The target was the photolyase/cryptochrome alpha/beta domain of Cryptochrome-1 from Arabidopsis thaliana.

Target sequence: GCSIVWFRRDLRVEDNPALAAAVRAGPVIALFVWAPEEEGHYHPGRVSRWWLKNSLAQLDSSLRSLGTCLITKRSTDSVASLLDVVKSTGASQIFFNHLYDPLSLVRDHRAKDVLTAQGIAVRSFNADLL

Starting antibody Fv, numbered sequentially along each chain: VH: QVQLQESGPGLVKPSETLSLTCTVSGFIHENDRFHWVRQAPGKGLEWLGVIDLEGDPSYNTPFTSRLTISVDTSKNQFSLKLSSVTAADTAVYYCARQRLYPIDHWGQGTLVTVSS VL: EIVLTQSPDFQSVTPKEKVTITCRASQSILDTLHWYQQKPDQSPKLLIKHADTLESGIPSRFSGSGSGTDFTLTINSLEAEDAATYYCQQNYTRRSTFGQGTKLEIK

Modelled complex:
């Protein structure tokens, strides 16, 4: 089956442990979920949105040179969006690089709990080198 | 194409341990999970627990002290042991497979009667 | 514990009627809710998965809807063979639960 690579902050193809592992496992669906409402009371400003748009475009270009593309989704619930993509693609695995801030830890823990309950393998990687 | 078959004694005395085995034939995927569900006569379905192929179980909370679910992947078998049974444990016991999302295949079920 | 409450517990129904069964979850479970049919002396059978997706081989008169806490199973034109008990089930987390069941009888 295919695998989802869930891009969050590591928006590049080089030195990306989750992407490398997912490619070794088979076909890859690259996914970014834009869910600014999940960022709590304090989140990056409007200039960061401009840089995000450019970063996503560059990532998509890099992914296309590797034979895939970036899927982007706007959502208020990242976990619900992951389930929707699993439902539409039949993916059996999700790969992502670990994040260390409190809000990401809570979201990622919920994602792991929900996705493993559905029979989906969740694999996270230490990305300290980034 | 997958088939699930429950086996074990149909009569168990109170205070003893109920032991059942589910034998799975057909293809088993690494992400498959196997559930035990029971149904007392005239009653609804009661989820007991689930186990993955790595042997990591989750149990329905009231059963955590009495229930053990285990797997033997070399024999494609999943087992249930329920200790200290009473008449309230009389039920049809089902094993069931979950692949992606829901339970999609059920065994025929086996009736276990707890009686002196 | 996530409790699923079905309504009604029992309904006597006439062929060709539209029948609606509801399932309410005690907390949001997104779309991780599934529907099963159980006829007397038979194992349960999957009808609808992840709230709204019809399982292969199930007649199109069955449909499901809902997300979050409120879910509905609909039988658009009841047939006699649809007399059965219907259960919702959630697996939002590893600890799954079933609703208490809804029994449909003809007439």

Every structure and outcome below reflects how a prediction model saw the interface, and none was measured in a laboratory.

## Mutant 1: H:L100F/L:N91Q

Pairing H:L100F in the heavy chain with L:N91Q in the light chain left predicted binding about the same. H:Leu100 had rested against Ile120 (target residues carry no prefix), and the larger phenylalanine also reached Ser92 and Gly119. L:Gln91 kept the hydrogen bond from its backbone to Gln118. The broader contact brought no clear benefit, so the starting design remained the template, the best design so far.

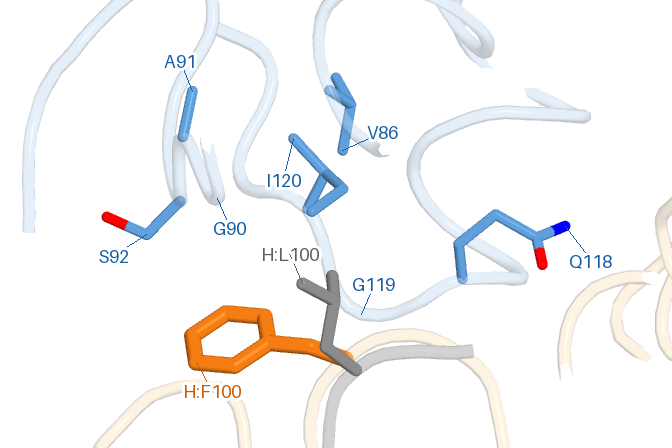
H:L100F is shown with the old side chain in gray, the new one in orange, and target residues including Ser92, Gly119 and Ile120 in blue. The close-ups each come from a single predicted structure, whose polar contacts are dashed; the text counts only contacts that most of the models share.

## Mutant 2: H:N31I

With H:N31I, the modelled interaction got weaker. H:Asn31, in CDR-H1, had hydrogen-bonded to the backbone of Ser92 and Gly119, whereas isoleucine only grazed Gly119. These target loops probably needed a polar partner, which a hydrocarbon side chain could not supply. The template kept asparagine.

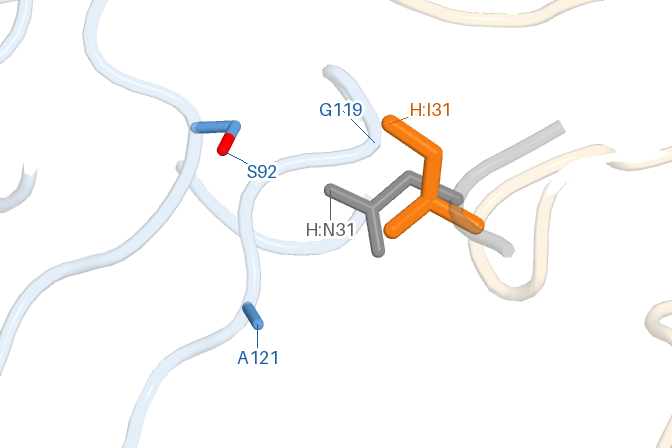
H:N31I is shown beside Ser92, Gly119 and Ala121.

## Mutant 3: H:L100R/L:N91Q

The H:L100R/L:N91Q mutant was predicted to bind more weakly and was set aside. H:Arg100 stayed against Ile120, reached Ser92 and hydrogen-bonded to the Gly90 backbone, while L:Gln91 added a bond to the Ala117 backbone. However, H:Asn31 lost its bonds to Ser92 and Gly119. The long, charged arginine may have disturbed that neighbor, although it was not tested alone.

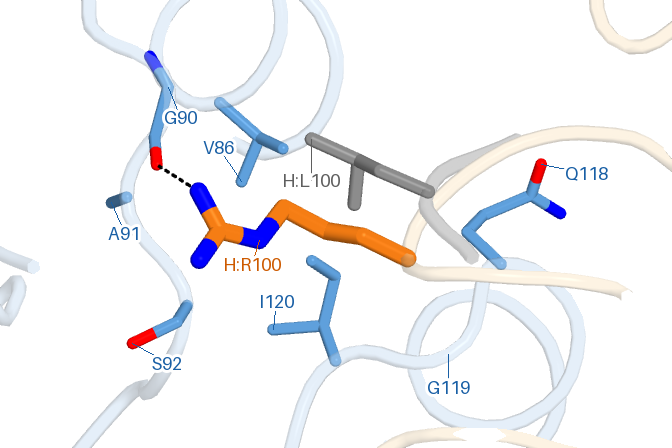
H:L100R is shown with Gly90, Ser92 and Ile120.

## Mutant 4: H:Q98K

H:Q98K, in CDR-H3, weakened the modelled interaction. Lysine bonded to the Ala117 backbone just as glutamine had, but the hydrogen bonds from H:Asn31 to Ser92 and from H:Arg33 to Thr116 disappeared, as did the packing of L:Thr32 against Gln118. An extra positive charge near H:Arg33 may have unsettled this polar region. Glutamine was retained.

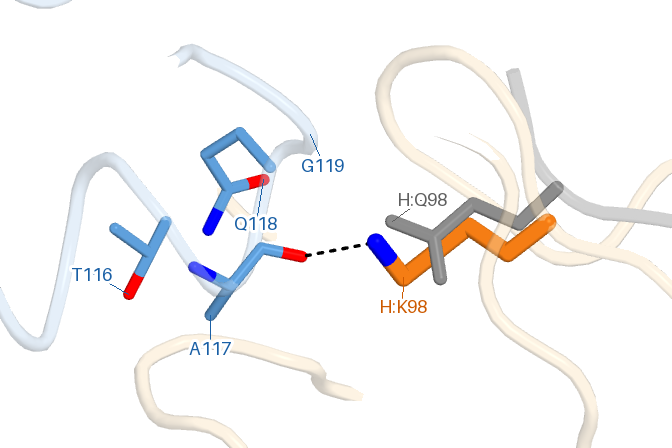
H:Q98K is shown along the target stretch from Thr116 to Gly119.

## Mutant 5: H:I28S/L:N91Q

Combining H:I28S with L:N91Q made little difference to predicted binding. Neither isoleucine nor serine at H:28 touched the target consistently. L:Gln91 still bonded to Gln118 through its own backbone, an interaction that needs no particular side chain. The template was unchanged.

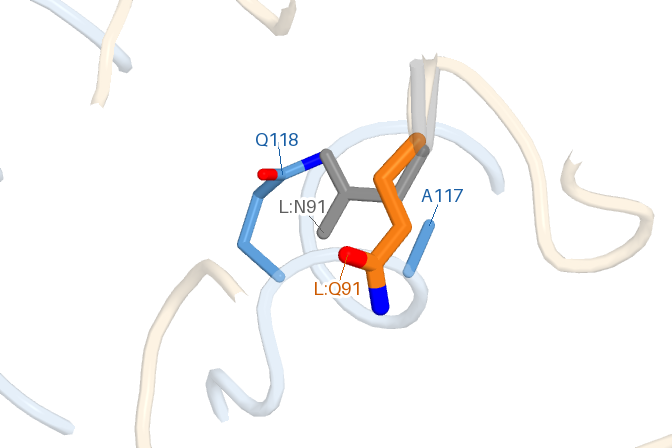
L:N91Q is shown next to Ala117 and Gln118.

## Mutant 6: L:T32L/L:T93S

With L:T32L/L:T93S, the modelled interaction got stronger, and this mutant became the template. In CDR-L1, L:Thr32 had packed only against Gln118, while leucine also reached Leu83, spanning two target helices. Position L:93 merely brushed Ala117 before and after. Elsewhere, L:Asn91 gained a side-chain hydrogen bond to Gln118, L:Leu30 left Leu83, and H:Arg33 and H:Tyr101 lost their bonds to Thr116 and Lys87, respectively. Better hydrophobic coverage of Leu83 was a plausible explanation, but the two mutations were never separated.

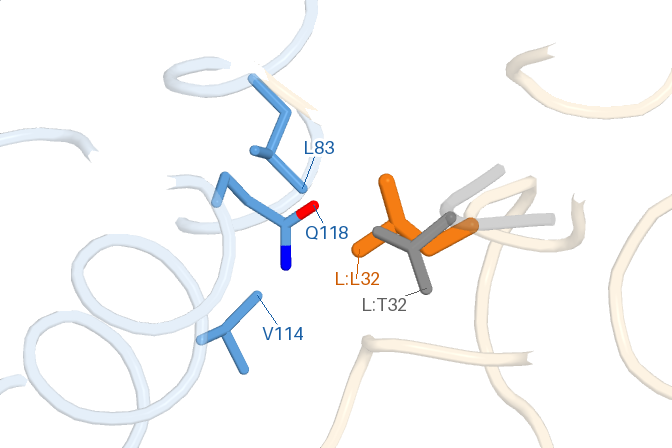
L:T32L is shown among Leu83, Val114 and Gln118.

## Mutant 7: H:P102A

The H:P102A mutant was predicted to bind more tightly and took over as the template. Neither proline nor alanine at this CDR-H3 position made lasting contact with the target. H:Arg33 regained its bond to Thr116 while H:Asn31 lost its bond to Gly119, so the contacts did not explain the gain. Proline restricts the backbone, and removing it may have let the loop settle more comfortably.

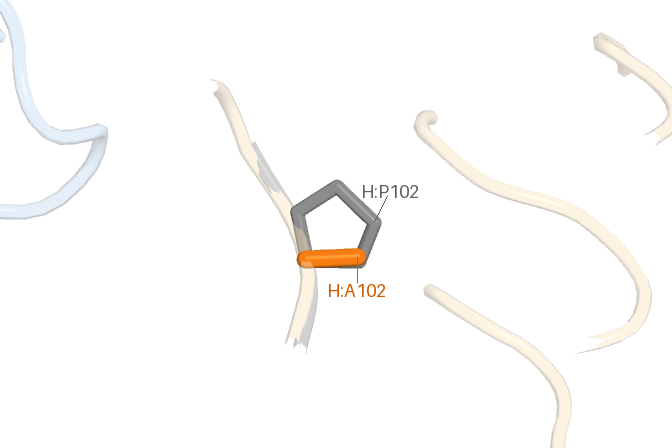
H:P102A is shown with no target residue near enough to draw.

## Mutant 8: H:S58H

H:S58H, in CDR-H2, left the modelled interaction essentially unchanged. Histidine, like serine, found no steady partner on the target, which probably explained the indifference. A hydrogen bond appeared elsewhere, between L:Arg94 and Thr116, without evident benefit. The template kept serine.

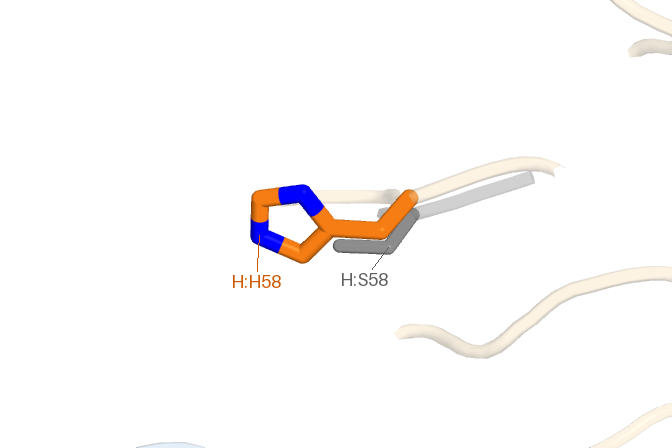
H:S58H is shown without target residues, none being close enough.

## Mutant 9: L:N91Q

On its own, L:N91Q was predicted to bind about as tightly as the template and was not adopted. This CDR-L3 residue kept its backbone bond to Gln118, while its side chain switched from Gln118 to the Ala117 backbone. H:Arg33 likewise moved from Thr116 to Ala117. These looked like exchanges between hydrogen bonds of similar worth.

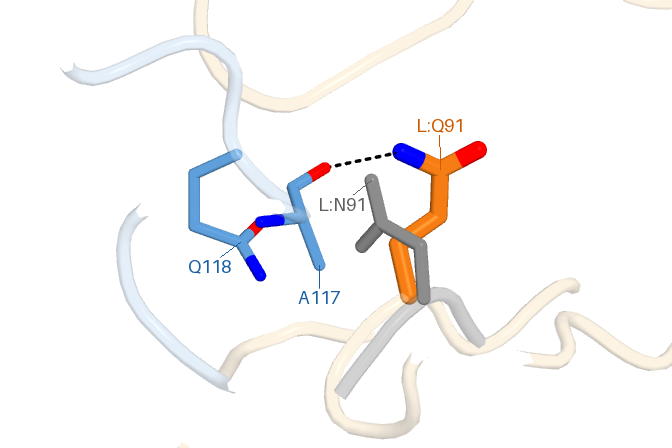
L:N91Q is shown with Ala117 and Gln118.

## Mutant 10: H:Y101F

H:Y101F made the modelled interaction slightly stronger and was carried forward. In the template, this CDR-H3 tyrosine had packed against Gln118 and shared a backbone-to-backbone hydrogen bond with it. Phenylalanine preserved both interactions and also lay against Val86 and Lys87. Without the hydroxyl, the ring may have better suited the valine and the hydrocarbon stem of the lysine. Electrostatics possibly limited the gain, since L:Asp52 lost its salt bridge to Lys87 and L:Asp31 came near the similarly charged Asp84.

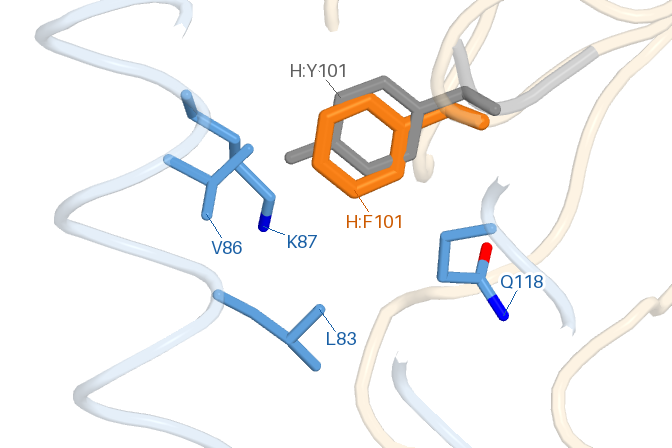
H:Y101F is shown with Leu83, Val86, Lys87 and Gln118.

## Mutant 11: L:Y92D

Predicted binding weakened with L:Y92D. The CDR-L3 tyrosine had hydrogen-bonded to Arg110 and covered Val114, whereas aspartate made only glancing contact with Val114 and Gln118. No salt bridge to Arg110 formed, presumably because the acidic side chain was too short to reach it. Tyrosine stayed in the template.

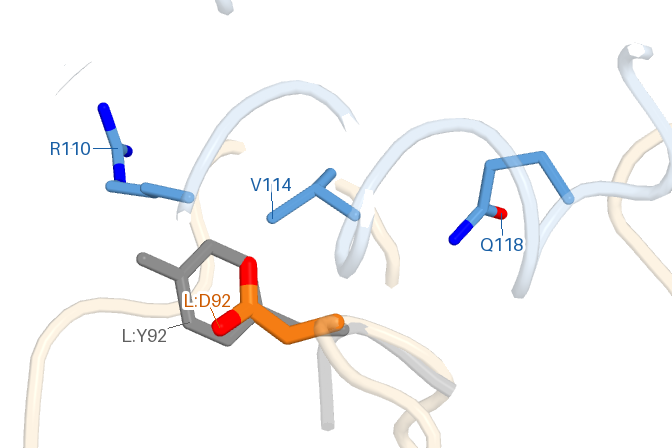
L:Y92D is shown near Arg110, Val114 and Gln118.

## Mutant 12: H:F101S/L:L30E

The H:F101S/L:L30E mutant was predicted to bind far more weakly and was dropped. It could not be placed reliably on the target, so its new contacts were unknown. Serine removed the ring that had covered Val86, Lys87 and Gln118, and glutamate put a negative charge where leucine had touched Ala80, near Asp77. Either lost packing or charge repulsion could have been responsible, or both together.

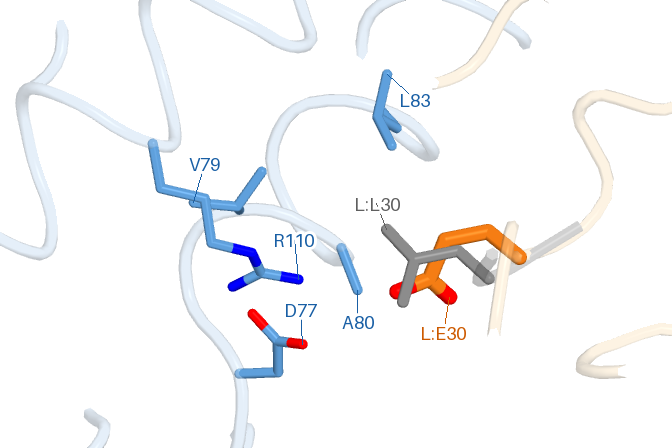
L:L30E is shown with Asp77, Val79, Ala80, Leu83 and Arg110.

## Mutant 13: L:N91Q

Applied to the template that now carried H:Phe101, L:N91Q had no appreciable effect on predicted binding. The side-chain bond to Gln118 vanished, the backbone bond persisted, and H:Phe101 picked up contact with Leu83. This suggested that the side-chain bond was dispensable. Asparagine remained.

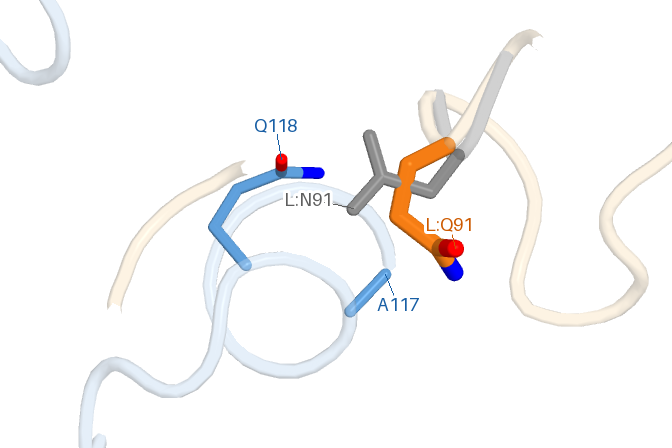
L:N91Q is shown alongside Ala117 and Gln118.

## Mutant 14: H:L100Q

The modelled interaction held steady with H:L100Q. Leucine had packed against Val86 and Ile120. Glutamine kept Ile120 and hydrogen-bonded to the backbone of Gly90 and Ala91, while H:Arg33 and H:Gln98 lost their bonds to Thr116 and Gln118, respectively. Gains and losses apparently balanced, and the template kept leucine.

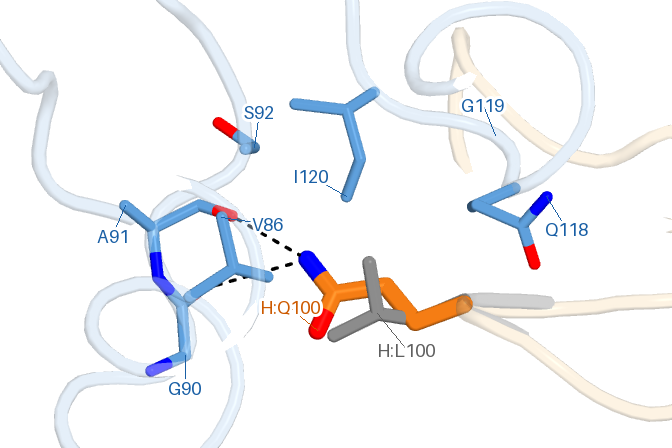
H:L100Q is shown with Val86, Gly90, Ala91 and Ile120.

## Mutant 15: L:L32F

With L:L32F, the modelled interaction got much weaker. Phenylalanine touched Leu83 and Gln118 just as leucine had, so its own contacts did not account for the drop. In the heavy chain, packing was lost between H:Arg33 and Ala117, H:Leu100 and Val86, and H:Phe101 and Lys87, although other contacts appeared. The rigid ring may have been too bulky for the site and shifted the antibody on the target. Leucine was kept.

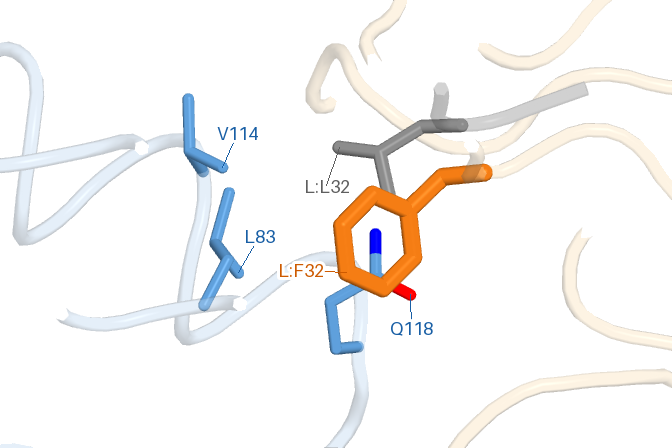
L:L32F is shown among Leu83, Val114 and Gln118.

## Mutant 16: H:R33Q/H:L100S

H:R33Q/H:L100S left predicted binding roughly where it was, and neither mutation was adopted. H:Arg33 had bonded to the Thr116 backbone and leaned on Ala117, while glutamine bonded to the Ala117 backbone instead. H:Ser100 gave up leucine's packing and only skimmed Gln118 and Gly119. H:Asn31 switched from Ser92 to Gly119, and H:Gln98 and H:Phe101 lost their hydrogen bonds to Gln118. The contacts did not explain why these losses cost so little.

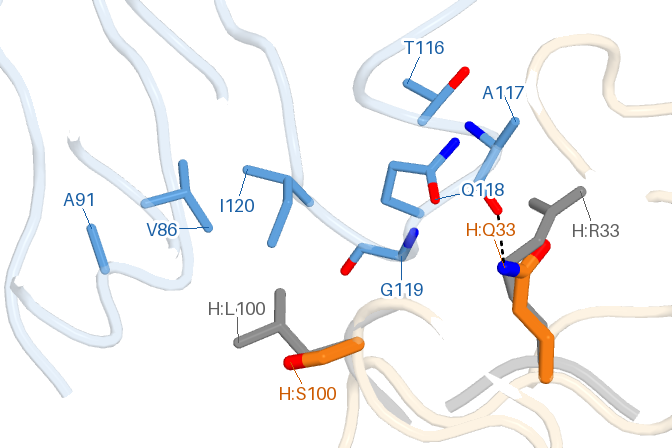
H:R33Q/H:L100S is shown with Val86, Ala91 and the stretch from Thr116 to Ile120.

## The final design and the target's preferences

The best design was mutant 10, which carried H:Y101F/H:P102A/L:T32L/L:T93S. It was predicted to bind far more tightly than the starting antibody, with a confidently modelled interface.

Final sequence: VH: QVQLQESGPGLVKPSETLSLTCTVSGFIHENDRFHWVRQAPGKGLEWLGVIDLEGDPSYNTPFTSRLTISVDTSKNQFSLKLSSVTAADTAVYYCARQRLFAIDHWGQGTLVTVSS VL: EIVLTQSPDFQSVTPKEKVTITCRASQSILDLLHWYQQKPDQSPKLLIKHADTLESGIPSRFSGSGSGTDFTLTINSLEAEDAATYYCQQNYSRRSTFGQGTKLEIK

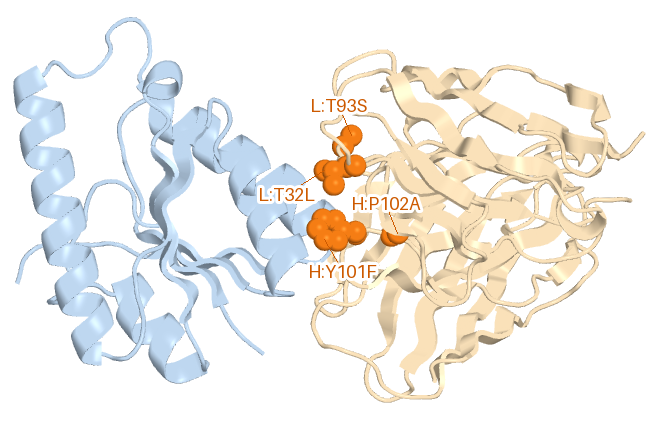
The final complex is shown with the target in pale blue, the binder in pale orange, and the side chains that differ from the start as orange spheres.

The predictions favored well-fitted hydrophobic side chains against the target's helices. These were phenylalanine at H:101, slightly ahead of tyrosine, over Val86, Lys87 and Gln118, and leucine at L:32 between Leu83 and Gln118, although that leucine's gain came together with L:T93S. At L:92 they preferred tyrosine, which reached both Arg110 and Val114. Exposed target backbone was best served by neutral amides at H:31 and H:98, and just off the interface, alanine was preferred to proline at H:102.

Other positions were more forgiving. L:91 accepted either amide, and H:100 accepted leucine or glutamine, as well as phenylalanine or serine in double mutants. The predictions argued against isoleucine at H:31, lysine at H:98, aspartate at L:92 and probably arginine at H:100. They were least favorable to a bulky ring at L:32, and to losing the ring at H:101 while placing an acid at L:30.